# Replacements in a minibinder against a Povalibacter DUF4412 domain-containing protein

The target was a DUF4412 domain-containing protein from Povalibacter.

Target sequence: MLRNTRVHWFAASLGMCAFFSGQALAADVYQGTVKFKNAAGKPVTATLVITLDKAMAEEDRKAVAEQVKANPDSAKSVLAGKPQLGTIQAEDRSVPIRFASVTPMDNGDSVIVISDEPMGFLGGSKKSKKGFDLTYAMISTKASGPGKGEIGPAAKIKWMDSGAPAPVRYDNQIVWIEDVTKTPKP

Starting binder sequence: KLLSYELYEKFFEEQDKFHKEVYEKFVGDGDPDDISDEDIEKMYEKYEKFLDNWEKYIREYLQ

The two are predicted to dock like this:
């Protein structure tokens, strides 16, 4: 029943949505623009590409949540044991997707992808805190225009009691993803 | 009832504001790499409470 559905991935975002059998994504490519300062403090604009080759089954998402809730420090190792679902790429960096969730909204979809590897710094900070070693990206697409999102290129993730992944950041900057578009893979 | 895109965007804006407030409180002019593990856990607890409040709000909205 939709009334009993909990929003699971939205712990990092408002996109808490009706929990229903997940929509399997065909292989899709999402593309957007990120702006950050590099290690020298120079502004950089780059293209972020998220490629989803496979859907993640709901039972696999729940299993990750249960395992990490039982041992929060195990998130990286739990995710590393999962099949690669795709990639997150920006500039010369590419990290494997180990967790994916797609949730429909009234005017588009919300997509969460998590990697067991950090992408380095795409934000204003030149450094990462030790233990912040995952990449988290959350994007939305619109049926009638460009979408948007955010990326945490060096995050710590906690799975909440609801099963939703929650990114934890220690810096003051969100790296926004602008002008998100979706292209079906050939 | 599907989640509205506008509410989704409002959460992003509120989360950004919240992160900036927490950062100012715990880091301020300091180096974020110097934050103690204890202070990181306090920041995390505040963030988790923020998310719990939004999760409750959204659950009620979807009804």
């Amino acid at each position: 029943m939709l009334r009993n559905t909990r929003v699971h991935w939205f712990a990092a975002s408002l996109g808490m949505c009706a929990f229903f059998s997940g929509q399997a994504l065909a292989a899709d490519v999402y593309q957007g623009t990120v702006k950050f300062k590099n290690a020298a403090g120079k502004p950089v604009t780059a293209t972020l590409v998220i490629t989803l080759d496979k859907a993640m089954a709901e039972e696999d998402r729940k299993a990750v949540a249960e395992q990490v809730k039982a041992n929060p420090d195990s998130a990286k190792s739990v995710l590393a044991g999962k099949p690669q679902l795709g990639t997150i790429q920006a500039e010369d960096r590419s990290v494997p997707i180990r967790f994916a969730s797609v949730t429909p909204m009234d005017n588009g979809d919300s997509v969460i992808v998590i990697s067991d590897e950090p992408m380095g710094f795409l934000g204003g900070s030149k450094k990462s805190k030790k233990g912040f070693d995952l990449t988290y990206a959350m994007i939305s697409t619109k049926a009638s225009g460009p979408g948007k999102g955010e990326i945490g290129p060096a995050a710590k993730i906690k799975w909440m009691d609801s099963g939703a992944p929650a990114p934890v950041r220690y810096d003051n900057q969100i790296v926004w993803i602008e002008d998100v578009t979706k292209t079906p893979k050939p | 009832k599907l989640l509205s895109y506008e509410l989704y965007e409002k959460f992003f804006e509120e989360q950004d504001k919240f992160h900036k407030e927490v950062y100012e409180k715990f880091v301020g002019d300091g180096d974020p790499d110097d934050i103690s593990d204890e202070d990181i856990e306090k920041m995390y607890e505040k963030y988790e409470k923020f998310l719990d409040n939004w999760e409750k709000y959204i659950r009620e909205y979807l009804q």

All structures and binding outcomes described here were predicted by computation, and none came from an assay.

Round 1. The binder replacements F11→Y, Y23→I and L51→F were predicted to stabilize the complex greatly, and the variant became the current lead. In helix 2, L51 had packed against target M160, whereas F51 also reached K158, A166 and P167. In helix 1, position 11 exchanged target F10 for M138, and I23 kept target Y170 and N172 but lost D171. The binder shifted, and its Q15 gained a hydrogen bond to target R169. The F51 ring plausibly covered a largely nonpolar patch better, although its contribution was not isolated.

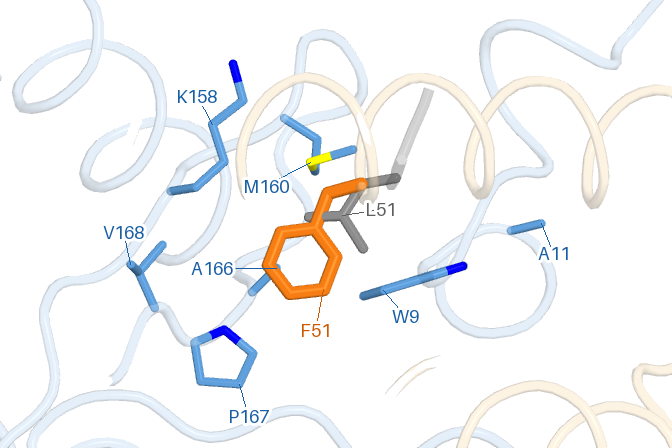
L51→F beside target K158, M160, A166 and P167, with the old side chain gray, the new one orange and target residues blue. Dashes in these pictures mark polar contacts in a single prediction; the text goes by what most predictions agree on, which may be fewer bonds.

Round 2. With P32→V and I40→L, predicted binding was stronger, and both were carried forward. In the binder's connecting loop, V32 kept proline's contact with target N172 but not Y170. In helix 2, L40 lay against target K129, F132 and Y170, as isoleucine had. Binder Y11 and I23 lost some packing, so the contacts did not explain the gain.

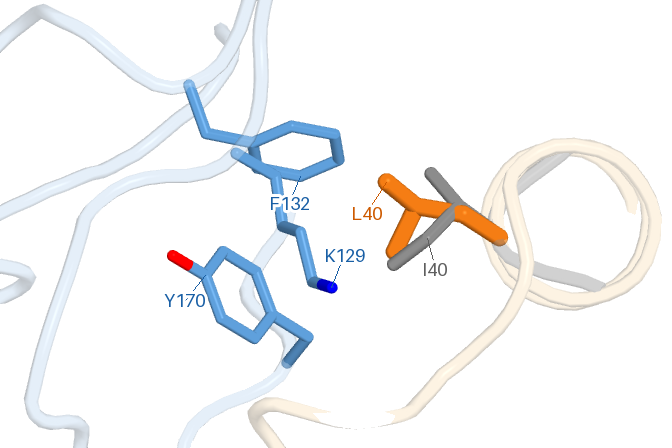
I40→L beside target K129, F132 and Y170.

Round 3. A variant carrying I23→Y and L40→I was predicted to bind more weakly than the current lead and was set aside. Binder Y23 packed against target D171 and N172, which isoleucine had only grazed, and I40 kept leucine's partners. However, binder V32 lost target N172 and binder I35 lost target Y170, suggesting a less well seated loop.

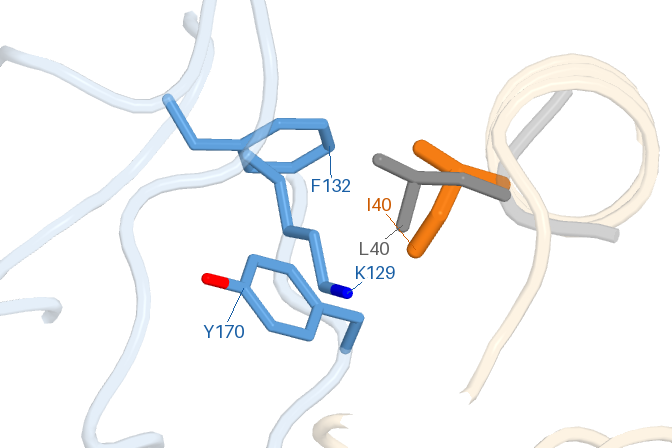
L40→I beside target K129, F132 and Y170.

Round 4. Together, Y5→E, I23→L and D52→F were predicted to destabilize the complex severely. In the current lead, binder Y5 in helix 1 lay against target M105, S140 and K142, and binder D52 in helix 2 formed a salt bridge with target K158. Removing the ring or that charge may have been costly, but the variant could not be placed reliably, so its contacts were unknown.

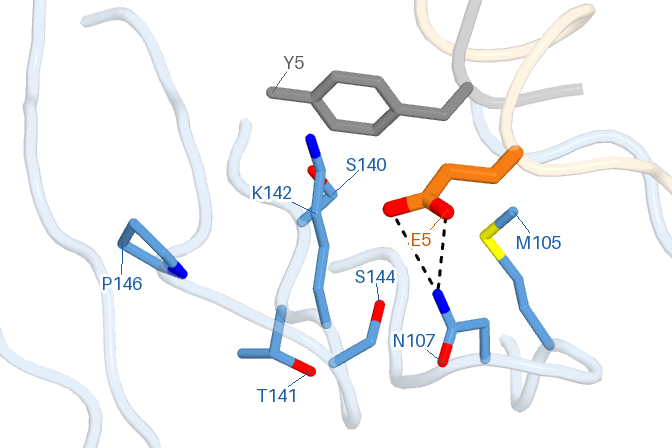
Y5→E with target M105, S140 and K142.

Round 5. Predicted binding was much weaker after D16→L, I35→L and F51→E. Binder E51 kept target M160 and A166 but lost K158 and P167, consistent with a carboxylate being a poor substitute for a ring on this patch. In the loop, L35 lost target Y170. Binder L16 added target I174 to its contact with W176, while binder F12 lost that tryptophan.

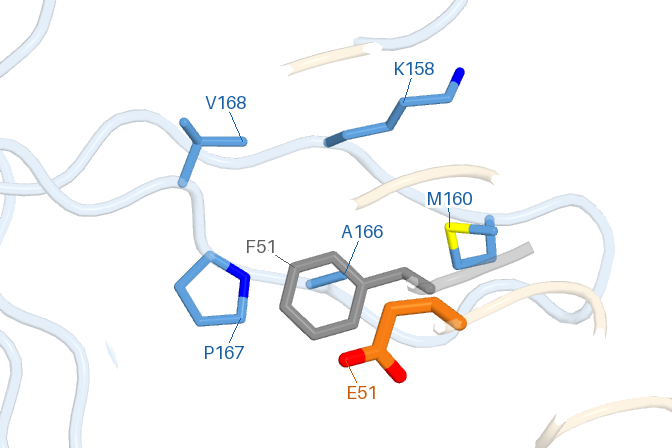
F51→E beside target K158, M160, A166 and P167.

Round 6. The pair Q15→H and E55→H was predicted to destabilize the complex. Binder H15 kept glutamine's hydrogen bond to target E150 but not the one to R169. In helix 2, E55 had hydrogen-bonded to the target backbone at D161 and S162 and to the S162 side chain, whereas H55 retained only packing against M160. These lost bonds may have outweighed any relief from removing a negative charge near target D161.

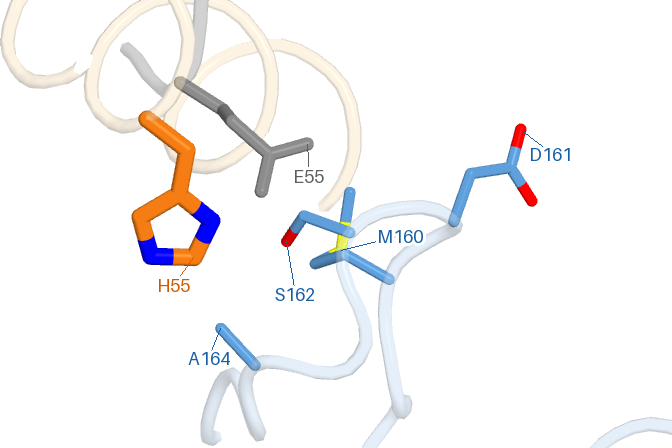
E55→H beside target M160, D161 and S162.

Round 7. With Y5→N and H19→F, the design was predicted to bind more weakly. Binder N5 made hydrogen bonds to target S140 and the T141 backbone but gave up tyrosine's packing against M105. Further along helix 1, F19 lost histidine's contacts with target R169 and Y170 and its bond to the D171 backbone, which a phenyl ring cannot supply. Either loss could have contributed.

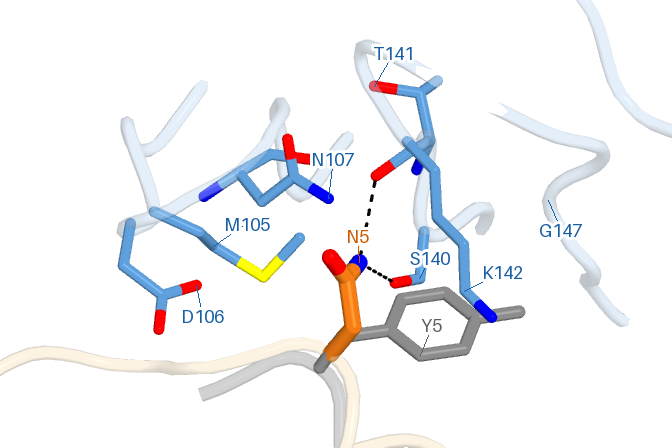
Y5→N beside target M105, S140, T141 and K142.

Round 8. The replacements S4→T and F51→L made predicted binding much weaker. Near the binder's N terminus, T4 packed against target D106, which serine had scarcely reached. Binder L51 kept target K158, M160 and A166 but lost P167, and binder H19 lost target Y170. Taken with rounds 1 and 5, this suggested that a ring broad enough to reach P167 was valuable.

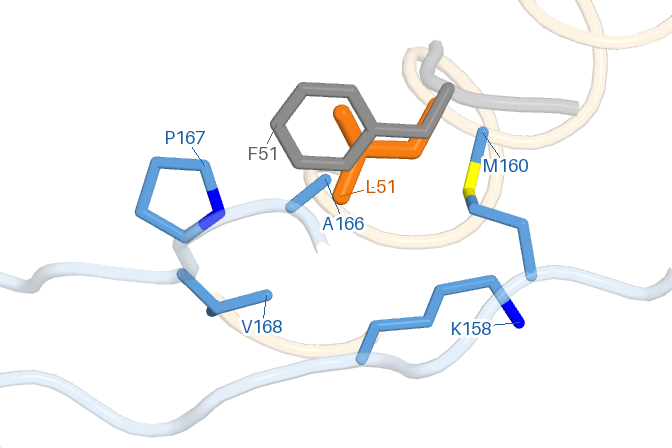
F51→L beside target K158, M160, A166 and P167.

Round 9. Combining S4→G, I23→Y and E48→Q was predicted to destabilize the complex greatly. The original binder residues had made only marginal contact with the target, and no dependable bound arrangement emerged for the variant. The contacts therefore left the loss unexplained.

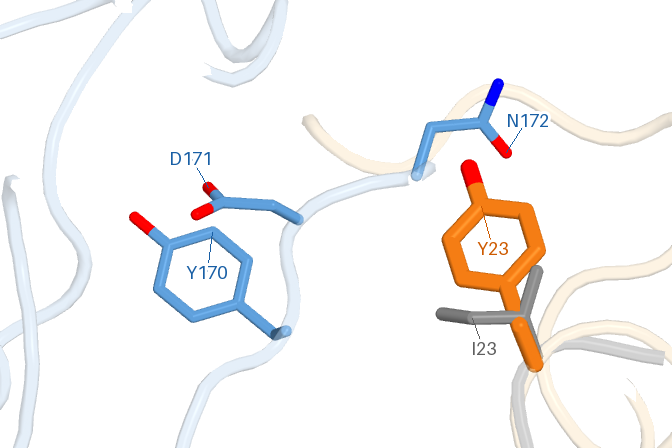
I23→Y, with the variant overlaid on the earlier design's pose, near target Y170, D171 and N172.

Round 10. After the loop replacements V32→A and I35→Q, predicted binding was weaker. Binder I35 had packed against target Y170 and bonded through its backbone to target K129, whereas Q35 bonded to the Y170 backbone. Binder A32 left target N172 and picked up K129, Y170 and D171. Binder Q15 and H19 both lost target R169, so the cost may have extended beyond the loop.

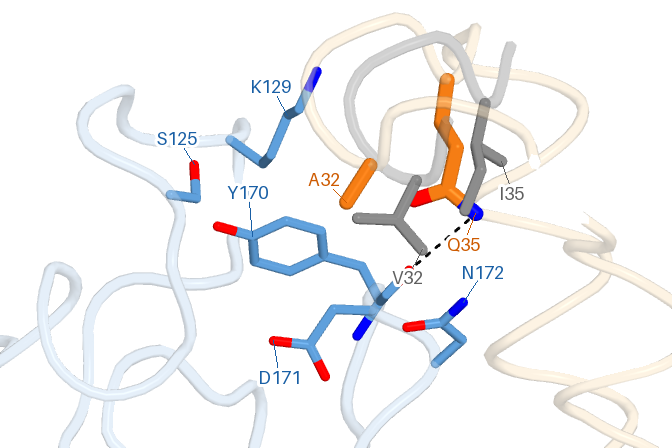
V32→A and I35→Q beside target K129, Y170, D171 and N172.

Round 11. The variant with Y5→F, Q15→Y and D52→E was predicted to bind more weakly. Binder F5 stayed against target S140 and K142 but lost M105. Binder Y15 bonded to the backbone of target P167, but merely packed against E150 and R169, glutamine's hydrogen-bond partners. Binder E52 lost the salt bridge to target K158 despite keeping its charge. Even conservative replacements thus failed to preserve contacts in this combination.

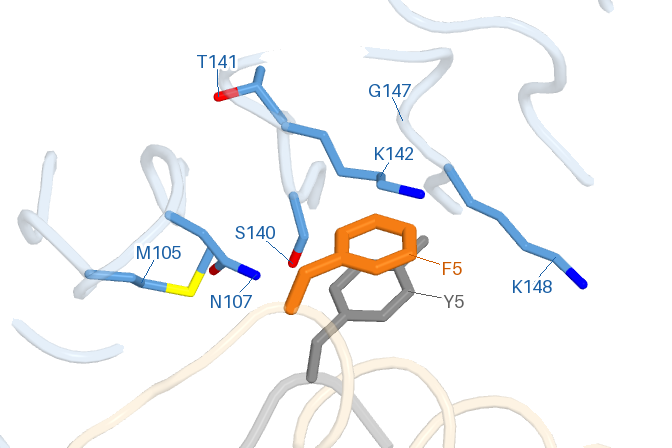
Y5→F beside target M105, S140, K142 and G147.

Round 12. With Y8→V and E55→D, the design was predicted to bind more tightly, and it succeeded the round 2 design as the current lead. In helix 1, V8 kept target M105 and M138 but released S140, while binder L3 gained M105. Binder D55 preserved glutamate's hydrogen bonds to target D161 and S162 and added packing against S162. The shorter acid may have fitted more snugly, although either replacement could have produced the gain.

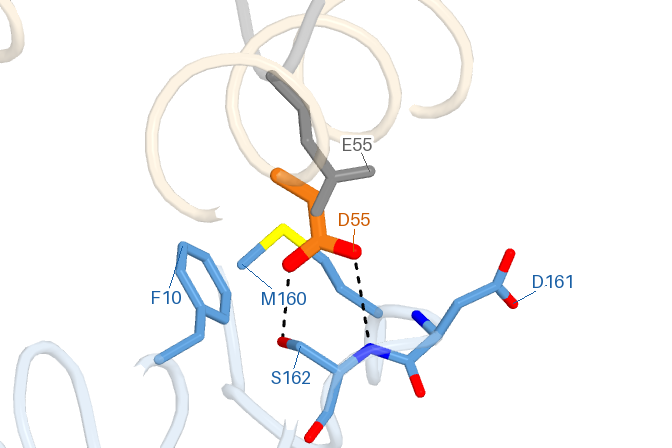
E55→D beside target M160, D161 and S162.

Round 13. Introducing D16→Y and L40→F was predicted to destabilize the complex. Both binder positions kept their target partners, W176 for Y16 and K129, F132 and Y170 for F40. The binder shifted, however, separating its Q15 from target I174 and its H19 from target Y170, and breaking its D33 backbone bond to target K129. The added bulk may have displaced these contacts.

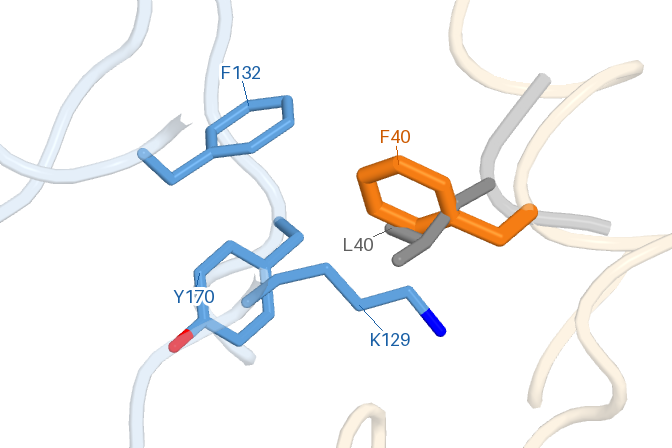
L40→F beside target K129, F132 and Y170.

Round 14. Predicted binding was weaker with L3→V and D55→A. In the binder's N-terminal loop, V3 traded packing against target M105 for a hydrogen bond between its backbone and that of D106. Binder A55 lost the bonds to target D161 and S162, and binder F51 lost target K158. As in round 6, the result suggested a benefit from a carboxylate at position 55.

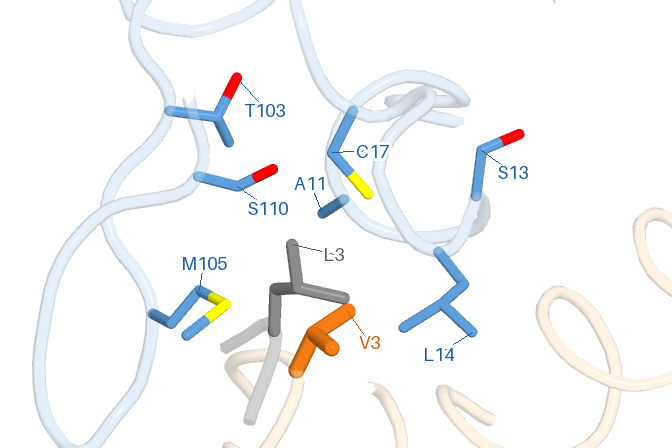
L3→V near target T103, M105 and S110.

Round 15. A variant bearing L3→W and F12→I was predicted to bind much more weakly. Binder W3 left target M105 for I112, M160 and A164. In helix 1, F12 had spanned target M138, K148, G149, E150 and W176, whereas I12 reached only K148 and W176. The smaller side chain probably left this surface underfilled, though the tryptophan may also have contributed.

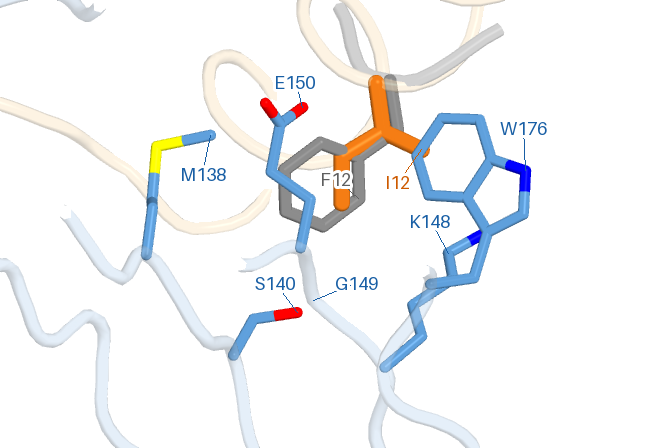
F12→I beside target M138, K148, G149, E150 and W176.

The best design was that of round 12, which was predicted to bind much more tightly than the starting binder, with a confidently modelled interface. It carried Y8→V, F11→Y, Y23→I, P32→V, I40→L, L51→F and E55→D.

Final binder sequence: KLLSYELVEKYFEEQDKFHKEVIEKFVGDGDVDDISDEDLEKMYEKYEKFFDNWDKYIREYLQ

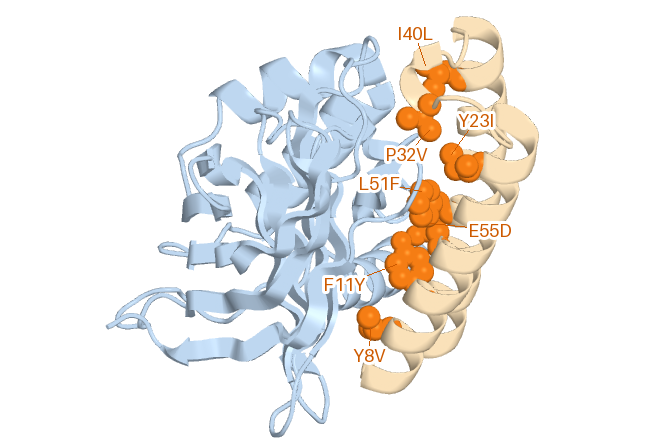
The final complex, with the target pale blue, the binder pale orange and side chains that differ from the start as orange spheres.

Because replacements were always combined, preferences at single positions remained inferences. The predictions favored aromatic binder residues on broad target surfaces: F51 against M160, A166 and P167, F12 across M138 and W176, and Y5 against M105, S140 and K142. They favored aliphatic binder residues nearby, with L3 and V8 on target M105, V32 on N172, and I35 and L40 on Y170.

Among polar binder residues, the predictions favored Q15 bridging target E150 and R169, H19 bonding to the D171 backbone, D52 pairing with K158, and a short acid at position 55 beside S162. They disfavored variants that removed the rings at binder positions 5, 12 or 51, added bulk at 3, 16, 23 or 40, or gave up these polar bonds, even when new contacts appeared elsewhere.